The starting design is an antibody Fv directed at a tetratricopeptide repeat protein from Thermodesulfobacteriota, possibly a single domain of it. All structures and binding effects described here come from computation rather than measurement.

Target: MSQSTQDIEELFLEGVRILTLRQFDEALDIFNKVLSLNPQHVKALEARAVIYIQKDEMDLAEKDIKIAIEIEPQNARLYYRLGQIYYKKKDLDKALELFTKAIDLEPMYPAAYMARSQILREKGMEEAADLELDKAVAVQRELAKSRKVVDF

Starting design: VH: EVKLVESGGGLVQPGGSRKLSCAASGFTFSNYSMAWVRQAPGKGPEWVAFITQNGYRAYYADTVTGRFTISRENAKNTLYLEMSSLRSEDTAMYYCARVDFDLFEGYPIAYWGQGTSVTVSS VL: DVVMTQTPLSLPVSLGDQASISCRSSQSVVDDFDNYNLHWYLQKPGQSPKLLIYKVTNLASGVPDRFSGSGSGTDFTLKISRVEAEDLGVYFCSQQEYVFATFGGGTKLEIK

Binder residues carry the prefix H: (heavy chain) or L: (light chain) and are numbered sequentially along each chain. Unprefixed residues belong to the target.

The Fv sits against a largely helical surface. CDR-H2 makes polar contacts with R121, D130 and D134, while CDR-H3 lays hydrophobic side chains against Y87, M114, A115 and their neighbours. CDR-L3 covers P110, M114, V137, Q140 and R141. CDR-L1 meets the N-terminal helices and forms salt bridges with R81. Each mutant is built on the incumbent, the best design so far, and its substitutions are kept only if it improves on that design.

## Mutant 1

With H:F101→S, L:N58→S and L:Y98→L, the predicted interface is about equal to that of the incumbent. H:S101 trades aromatic packing against M114 and Q118 for a hydrogen bond to Q118, and L:S58 still bonds to R22. L:L98 loses the tyrosine's hydrogen bond to the A111 backbone but stays against P110, M114 and Q140 and reaches A136. An aliphatic side chain appears adequate at this site.

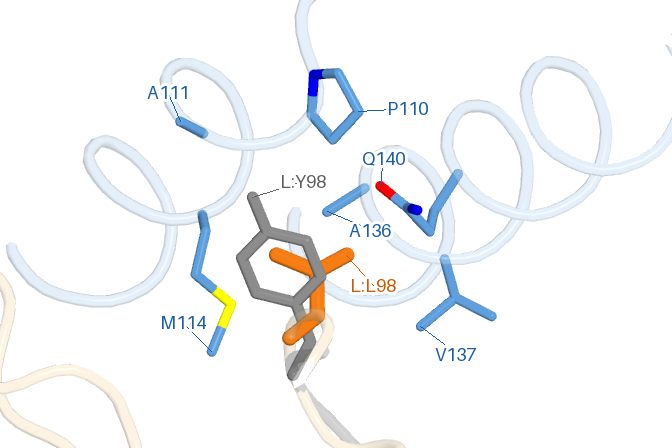
L:Y98→L near P110, A111, M114, A136 and Q140, with the old side chain in gray, the new one in orange and target residues in blue. Dashes in these pictures mark polar contacts in a single prediction; the text goes by what most predictions agree on, which may be fewer bonds.

## Mutant 2

Bearing H:F104→L and L:D32→F, the binder is predicted to hold the target with roughly unchanged strength. The smaller H:L104 retains Q84 and K88 but loses I53 and Y87. L:F32 gives up the salt bridge to R81 and takes over the V16 contact from L:F33. A new salt bridge between L:D31 and R77 may offset the lost ion pair.

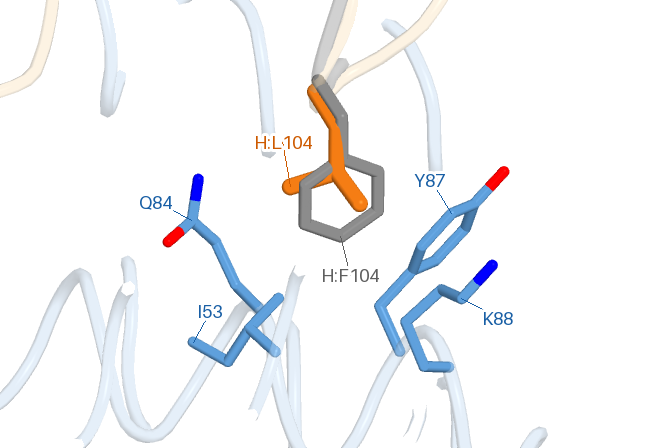
H:F104→L beside I53, Q84, Y87 and K88.

## Mutant 3

Under H:F50→L, H:Q53→H and L:Y98→K, predicted binding is far worse, and the complex cannot be placed reliably. Previously, H:F50 only grazed L133, H:Q53 bonded to R121, and L:Y98 lay against P110, M114 and Q140. Burying a lysine charge in that mostly nonpolar site is a plausible cause, although no substitution is tested alone.

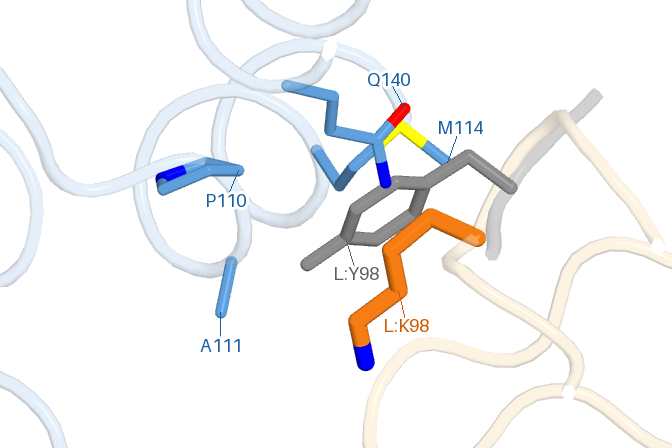
L:Y98→K with P110, A111, M114 and Q140.

## Mutant 4

For H:F50→M, H:Q53→H and L:D34→G, the modelled interface is about as good as the incumbent's. H:M50 makes no lasting contact, while H:H53 stays against R121 and hydrogen-bonds to E126. L:G34 forfeits both V50 and the R81 salt bridge, merely brushing T20. Since histidine is tolerated at H:53 here, it is unlikely to explain mutant 3 by itself.

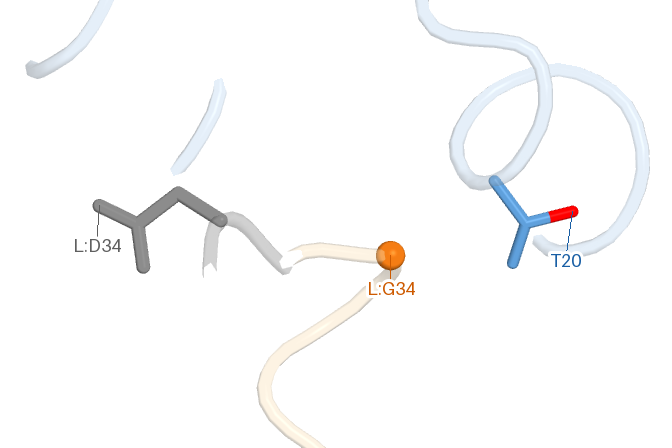
L:D34→G near T20, with the old binder laid onto the new pose.

## Mutant 5

Carrying H:Y59→E, L:E97→S and L:Y98→E, the binder is expected to bind far less strongly, and no dependable binding mode emerges. The original residues covered L133 and V137 and bonded to D134 (H:Y59), bonded to Q140 (L:E97), and filled the site at P110 and M114 (L:Y98). In the earlier pose, one new carboxylate would face the acidic D134 and the other a nonpolar patch. Either could be costly, but their effects cannot be separated.

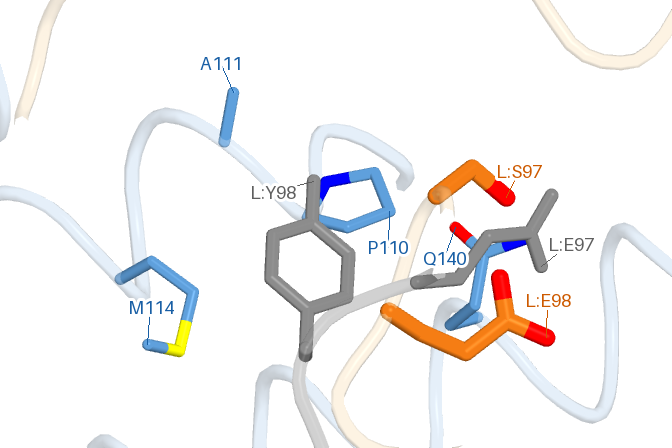
L:Y98→E and L:E97→S with P110, A111, M114 and Q140, the mutant laid onto the earlier design's pose.

## Mutant 6

Under H:L103→P, L:N58→I and L:F100→Y, computed binding is essentially unaffected. H:P103 leaves Y87 but keeps A115 and adds M114 and Q118. L:I58 touches R22 without the former hydrogen bond, whereas L:Y100 preserves the V137 and R141 contacts and gains a hydrogen bond to R141. These gains and losses may cancel.

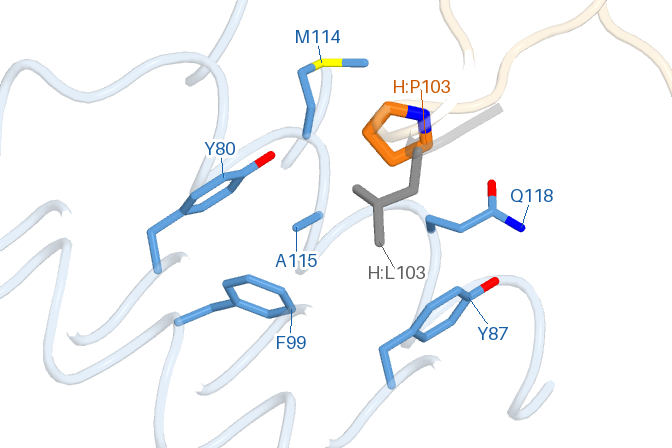
H:L103→P among Y87, M114, A115 and Q118.

## Mutant 7

With H:Q53→Y and H:L103→R, the predicted interface remains comparable to the incumbent's. H:Y53 replaces the hydrogen bond to R121 with packing against R121 and E126. H:R103 loses A115, but bonds to Y87 and lies along Q118. Next to it, H:F104 exchanges I53 and K88 for F99 and A115. This region seems able to accommodate a long, charged side chain by rearranging.

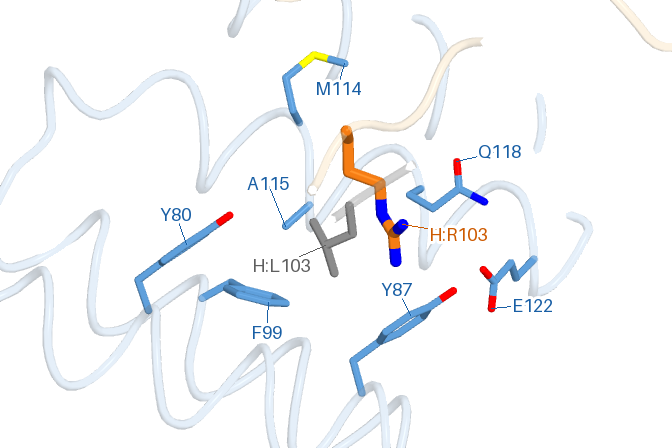
H:L103→R among Y87, F99, A115 and Q118.

## Mutant 8

Bearing H:N31→K and H:Q53→E, the binder is predicted to bind about as strongly as the incumbent. Neither residue at H:31 engages the target consistently. Glutamate at H:53 could in principle pair with R121, yet it hardly reaches the arginine, and the glutamine's hydrogen bond disappears. That bond therefore seems to contribute little.

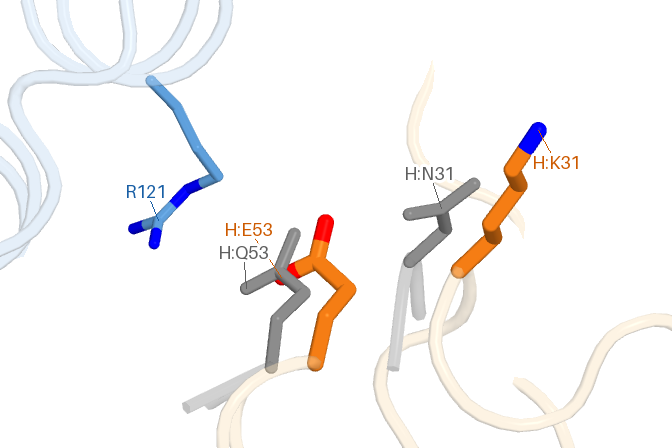
H:Q53→E and H:N31→K, shown with R121.

## Mutant 9

Under H:T52→H and H:R57→H, predicted binding is worse. H:H52 bonds to D130 and presses against D130 and L133, which the threonine scarcely reached. H:H57 hydrogen-bonds to D134, but the arginine's salt bridge is gone, and H:F50 takes over the L133 contact from H:Y59. A mostly neutral histidine probably complements this acidic patch less well than arginine, although crowding at H:52 may also contribute.

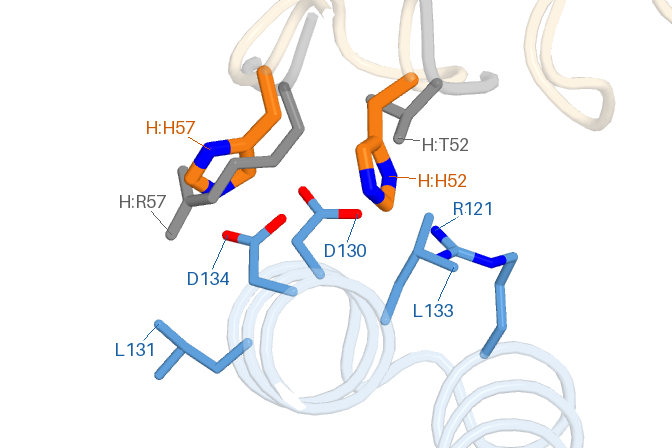
H:T52→H and H:R57→H facing D130, L133 and D134.

## Mutant 10

For H:L103→I and L:V29→L, the computed interface is on a par with the incumbent's. The isoleucine keeps the leucine's contacts with Y87 and A115 and adds Q118, while L:29 has no stable contact before or after. Both substitutions conserve hydrophobic character, consistent with the lack of a clear effect.

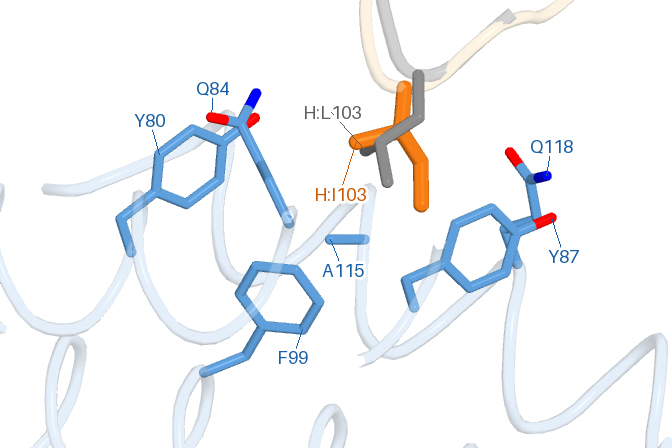
H:L103→I beside Y87, A115 and Q118.

## Mutant 11

Carrying H:N54→G, L:D31→N and L:Y36→I, the binder shows little change in expected binding strength. Glycine removes the hydrogen bond from H:54 to D130, but H:T52 now supplies one and H:Y56 also settles against D130. L:N31 loses a marginal contact with R77, and L:I36 meets T20 as the tyrosine did. CDR-H2 appears to have more than one way of satisfying D130.

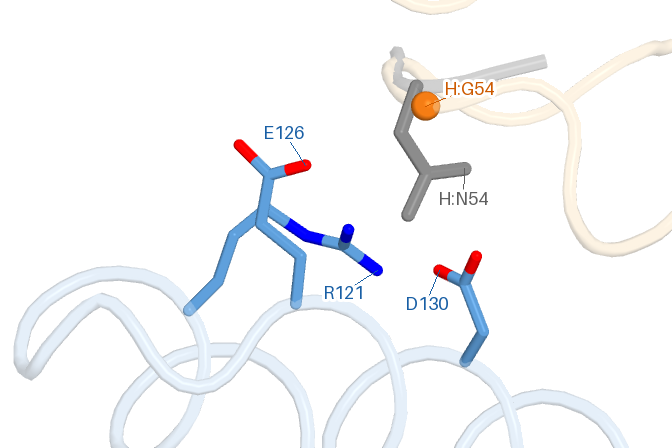
H:N54→G near R121, E126 and D130.

## Mutant 12

Under H:F101→Y and L:Y98→N, modelled binding is about the same. H:Y101 reproduces the phenylalanine's contacts with M114 and Q118. L:N98 retains M114 and Q140 but loses P110 and the A111 backbone bond. Leucine and asparagine have thus both been tolerated at L:98, whereas lysine and glutamate occur in mutants that fare much worse. This suggests that remaining uncharged matters more than being aromatic.

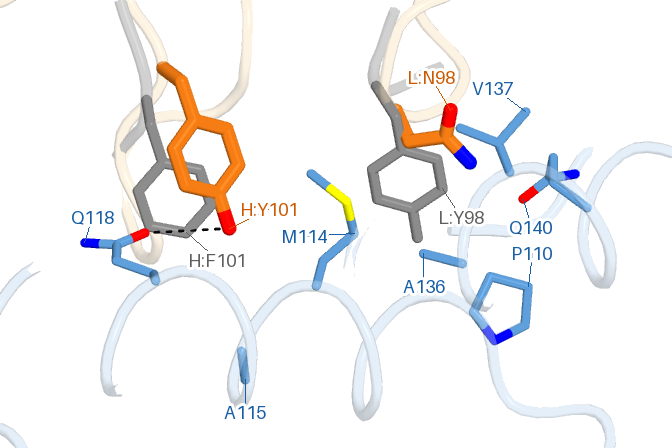
L:Y98→N and H:F101→Y with P110, M114, Q118 and Q140.

## Mutant 13

With H:F50→N and H:Y59→N, the predicted interface is worse than that of the incumbent. H:N59 still bonds to D134 and touches V137, but it no longer covers L133, and H:N50 loses its slight contact with that leucine. H:T52 picks up L133 and D130, while the distant L:F33 loses L19 and V50. Replacing two aromatic rings with small amides plausibly leaves the hydrophobic face around L133 poorly covered.

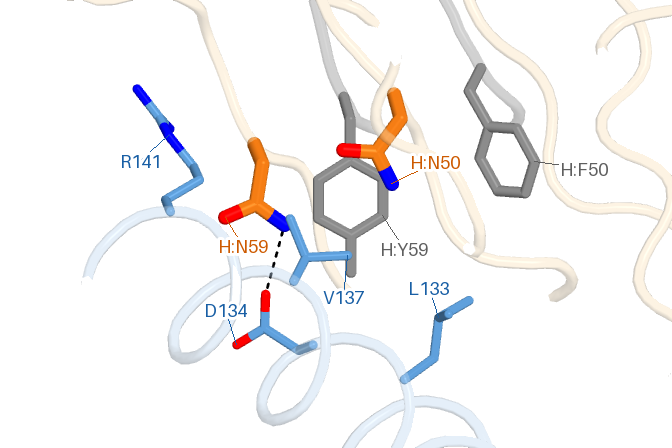
H:Y59→N and H:F50→N near L133, D134, V137 and R141.

## Mutant 14

Bearing H:Y107→R, L:S28→D and L:F33→V, the binder is predicted to bind with much the same strength. The first two substitutions remove only glancing contacts, with M114 and R147 respectively. L:V33 keeps L19 and V50 but gives up V16, E46 and A47. The phenylalanine's broad footprint on the N-terminal helices apparently counts for less than its size would suggest.

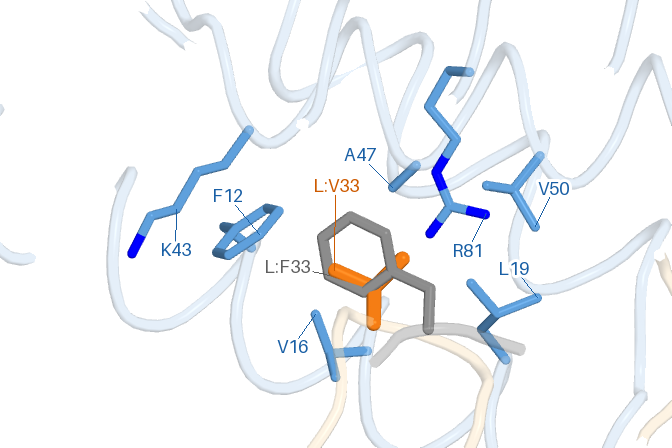
L:F33→V beside V16, L19, A47 and V50.

## Mutant 15

Under H:Y56→N and L:F100→Y, predicted binding is better, and this mutant becomes the incumbent with both substitutions. H:56 only skims D130 in either form. L:Y100 keeps its ring against V137 and R141 and adds a hydrogen bond to R141, a contact that its hydroxyl is well suited to make. This bond is the visible gain, but it also formed in mutant 6 without a net benefit, so the improvement cannot be assigned to it alone.

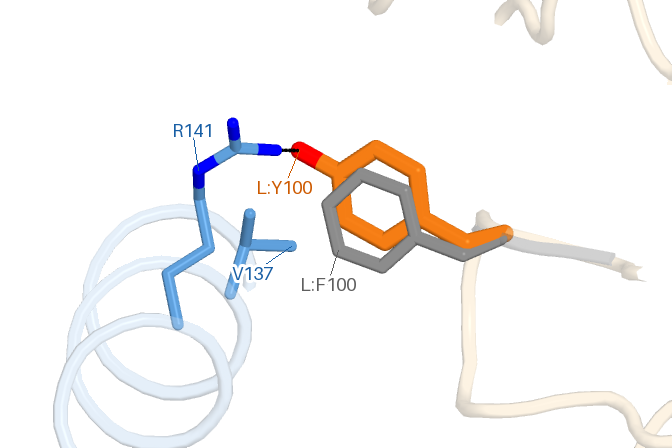
L:F100→Y against V137 and R141.

## Mutant 16

For H:N56→Y and H:R57→K, the modelled interface is about equal to that of the new incumbent. The restored tyrosine again makes only slight contact with D130. H:K57 loses the arginine's packing against D130 and D134 but preserves the salt bridge to D134, and L:D32 gains salt bridges with K43 and R77. Together with mutant 9, this suggests that positive charge is the useful property at H:57.

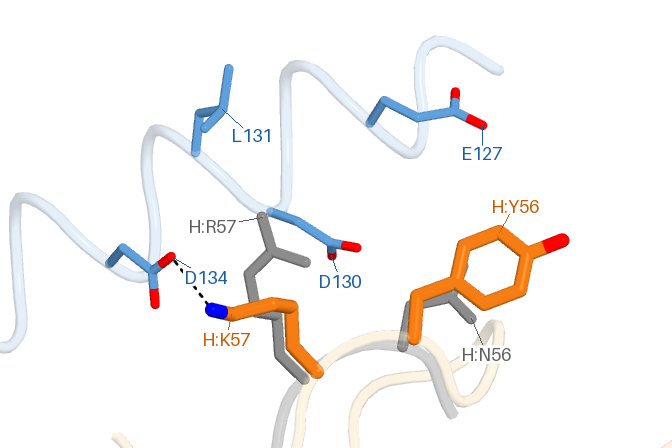
H:R57→K and H:N56→Y near E127, D130 and D134.

## Mutant 17

Carrying H:N56→Y, H:P108→L and L:F33→P, the binder is predicted to bind more strongly, and this mutant replaces the incumbent. The pose shifts. L:P33 leaves the patch formed by F12, V16, L19, E46, A47 and V50 and rests against R77, while L:D34 loses its salt bridge to R81. H:Y56 now lies along E126, E127 and D130, with a backbone hydrogen bond to D130, and H:T52 replaces H:N54 as a bonding partner of that aspartate. H:108 has no steady contact in either form.

Tyrosine at H:56 made no such contacts in mutant 16. Exchanging prolines in the two loops may therefore allow CDR-H2 to seat more closely, although neither substitution is isolated.

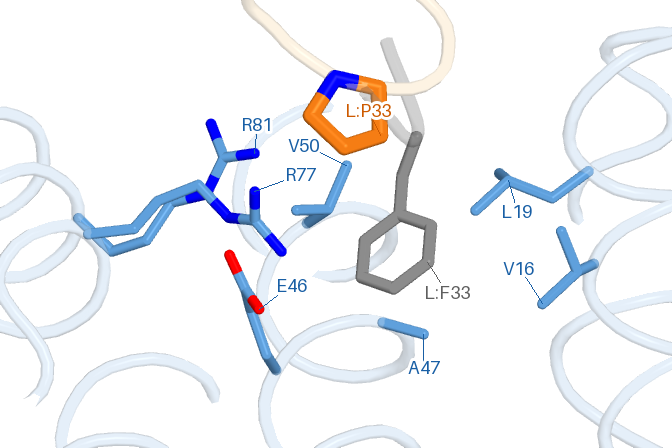
L:F33→P with V16, L19, E46, A47, V50 and R77.

## Final design and target preferences

Mutant 17 is the best design overall, with a confidently modelled interface and far better predicted binding than the starting design. Because H:56 has reverted to tyrosine, it differs from the start only by H:P108→L, L:F33→P and L:F100→Y.

Final design: VH: EVKLVESGGGLVQPGGSRKLSCAASGFTFSNYSMAWVRQAPGKGPEWVAFITQNGYRAYYADTVTGRFTISRENAKNTLYLEMSSLRSEDTAMYYCARVDFDLFEGYLIAYWGQGTSVTVSS VL: DVVMTQTPLSLPVSLGDQASISCRSSQSVVDDPDNYNLHWYLQKPGQSPKLLIYKVTNLASGVPDRFSGSGSGTDFTLKISRVEAEDLGVYFCSQQEYVYATFGGGTKLEIK

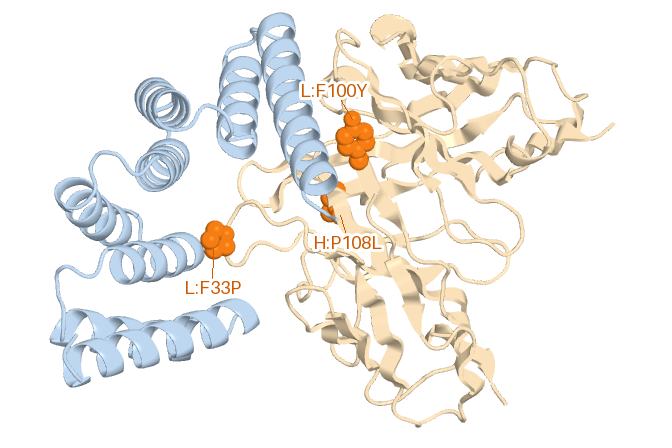
The whole final complex, with the target in pale blue, the binder in pale orange and the side chains that differ from the start as orange spheres.

The predictions favor a binder that complements the acidic stretch from E126 to D134 while covering the adjacent hydrophobic surface. This means a positive charge at H:57 for D134, a hydrogen-bonding partner such as H:T52 for D130 and, in the final pose, a tyrosine at H:56. Tyrosine suits H:59, where it both covers L133 and V137 and bonds to D134. An uncharged residue is favored at L:98, against P110 and M114. An aromatic ring at L:100 covers V137 and R141, although the tyrosine's hydrogen bond to R141 does not persist in the final pose.

H:F101, H:L103 and H:F104 provide packing around Y87, M114 and Q118 but tolerate replacement, as does H:Q53 at R121. In CDR-L1, aspartates at L:32 and L:34 pair with R81 and R22 in the final design, and a large ring at L:33 appears unnecessary. The changes to avoid, each inferred from mutants with several substitutions, are a charge at L:98, an acidic or small polar residue at H:59, and loss of the positive charge at H:57.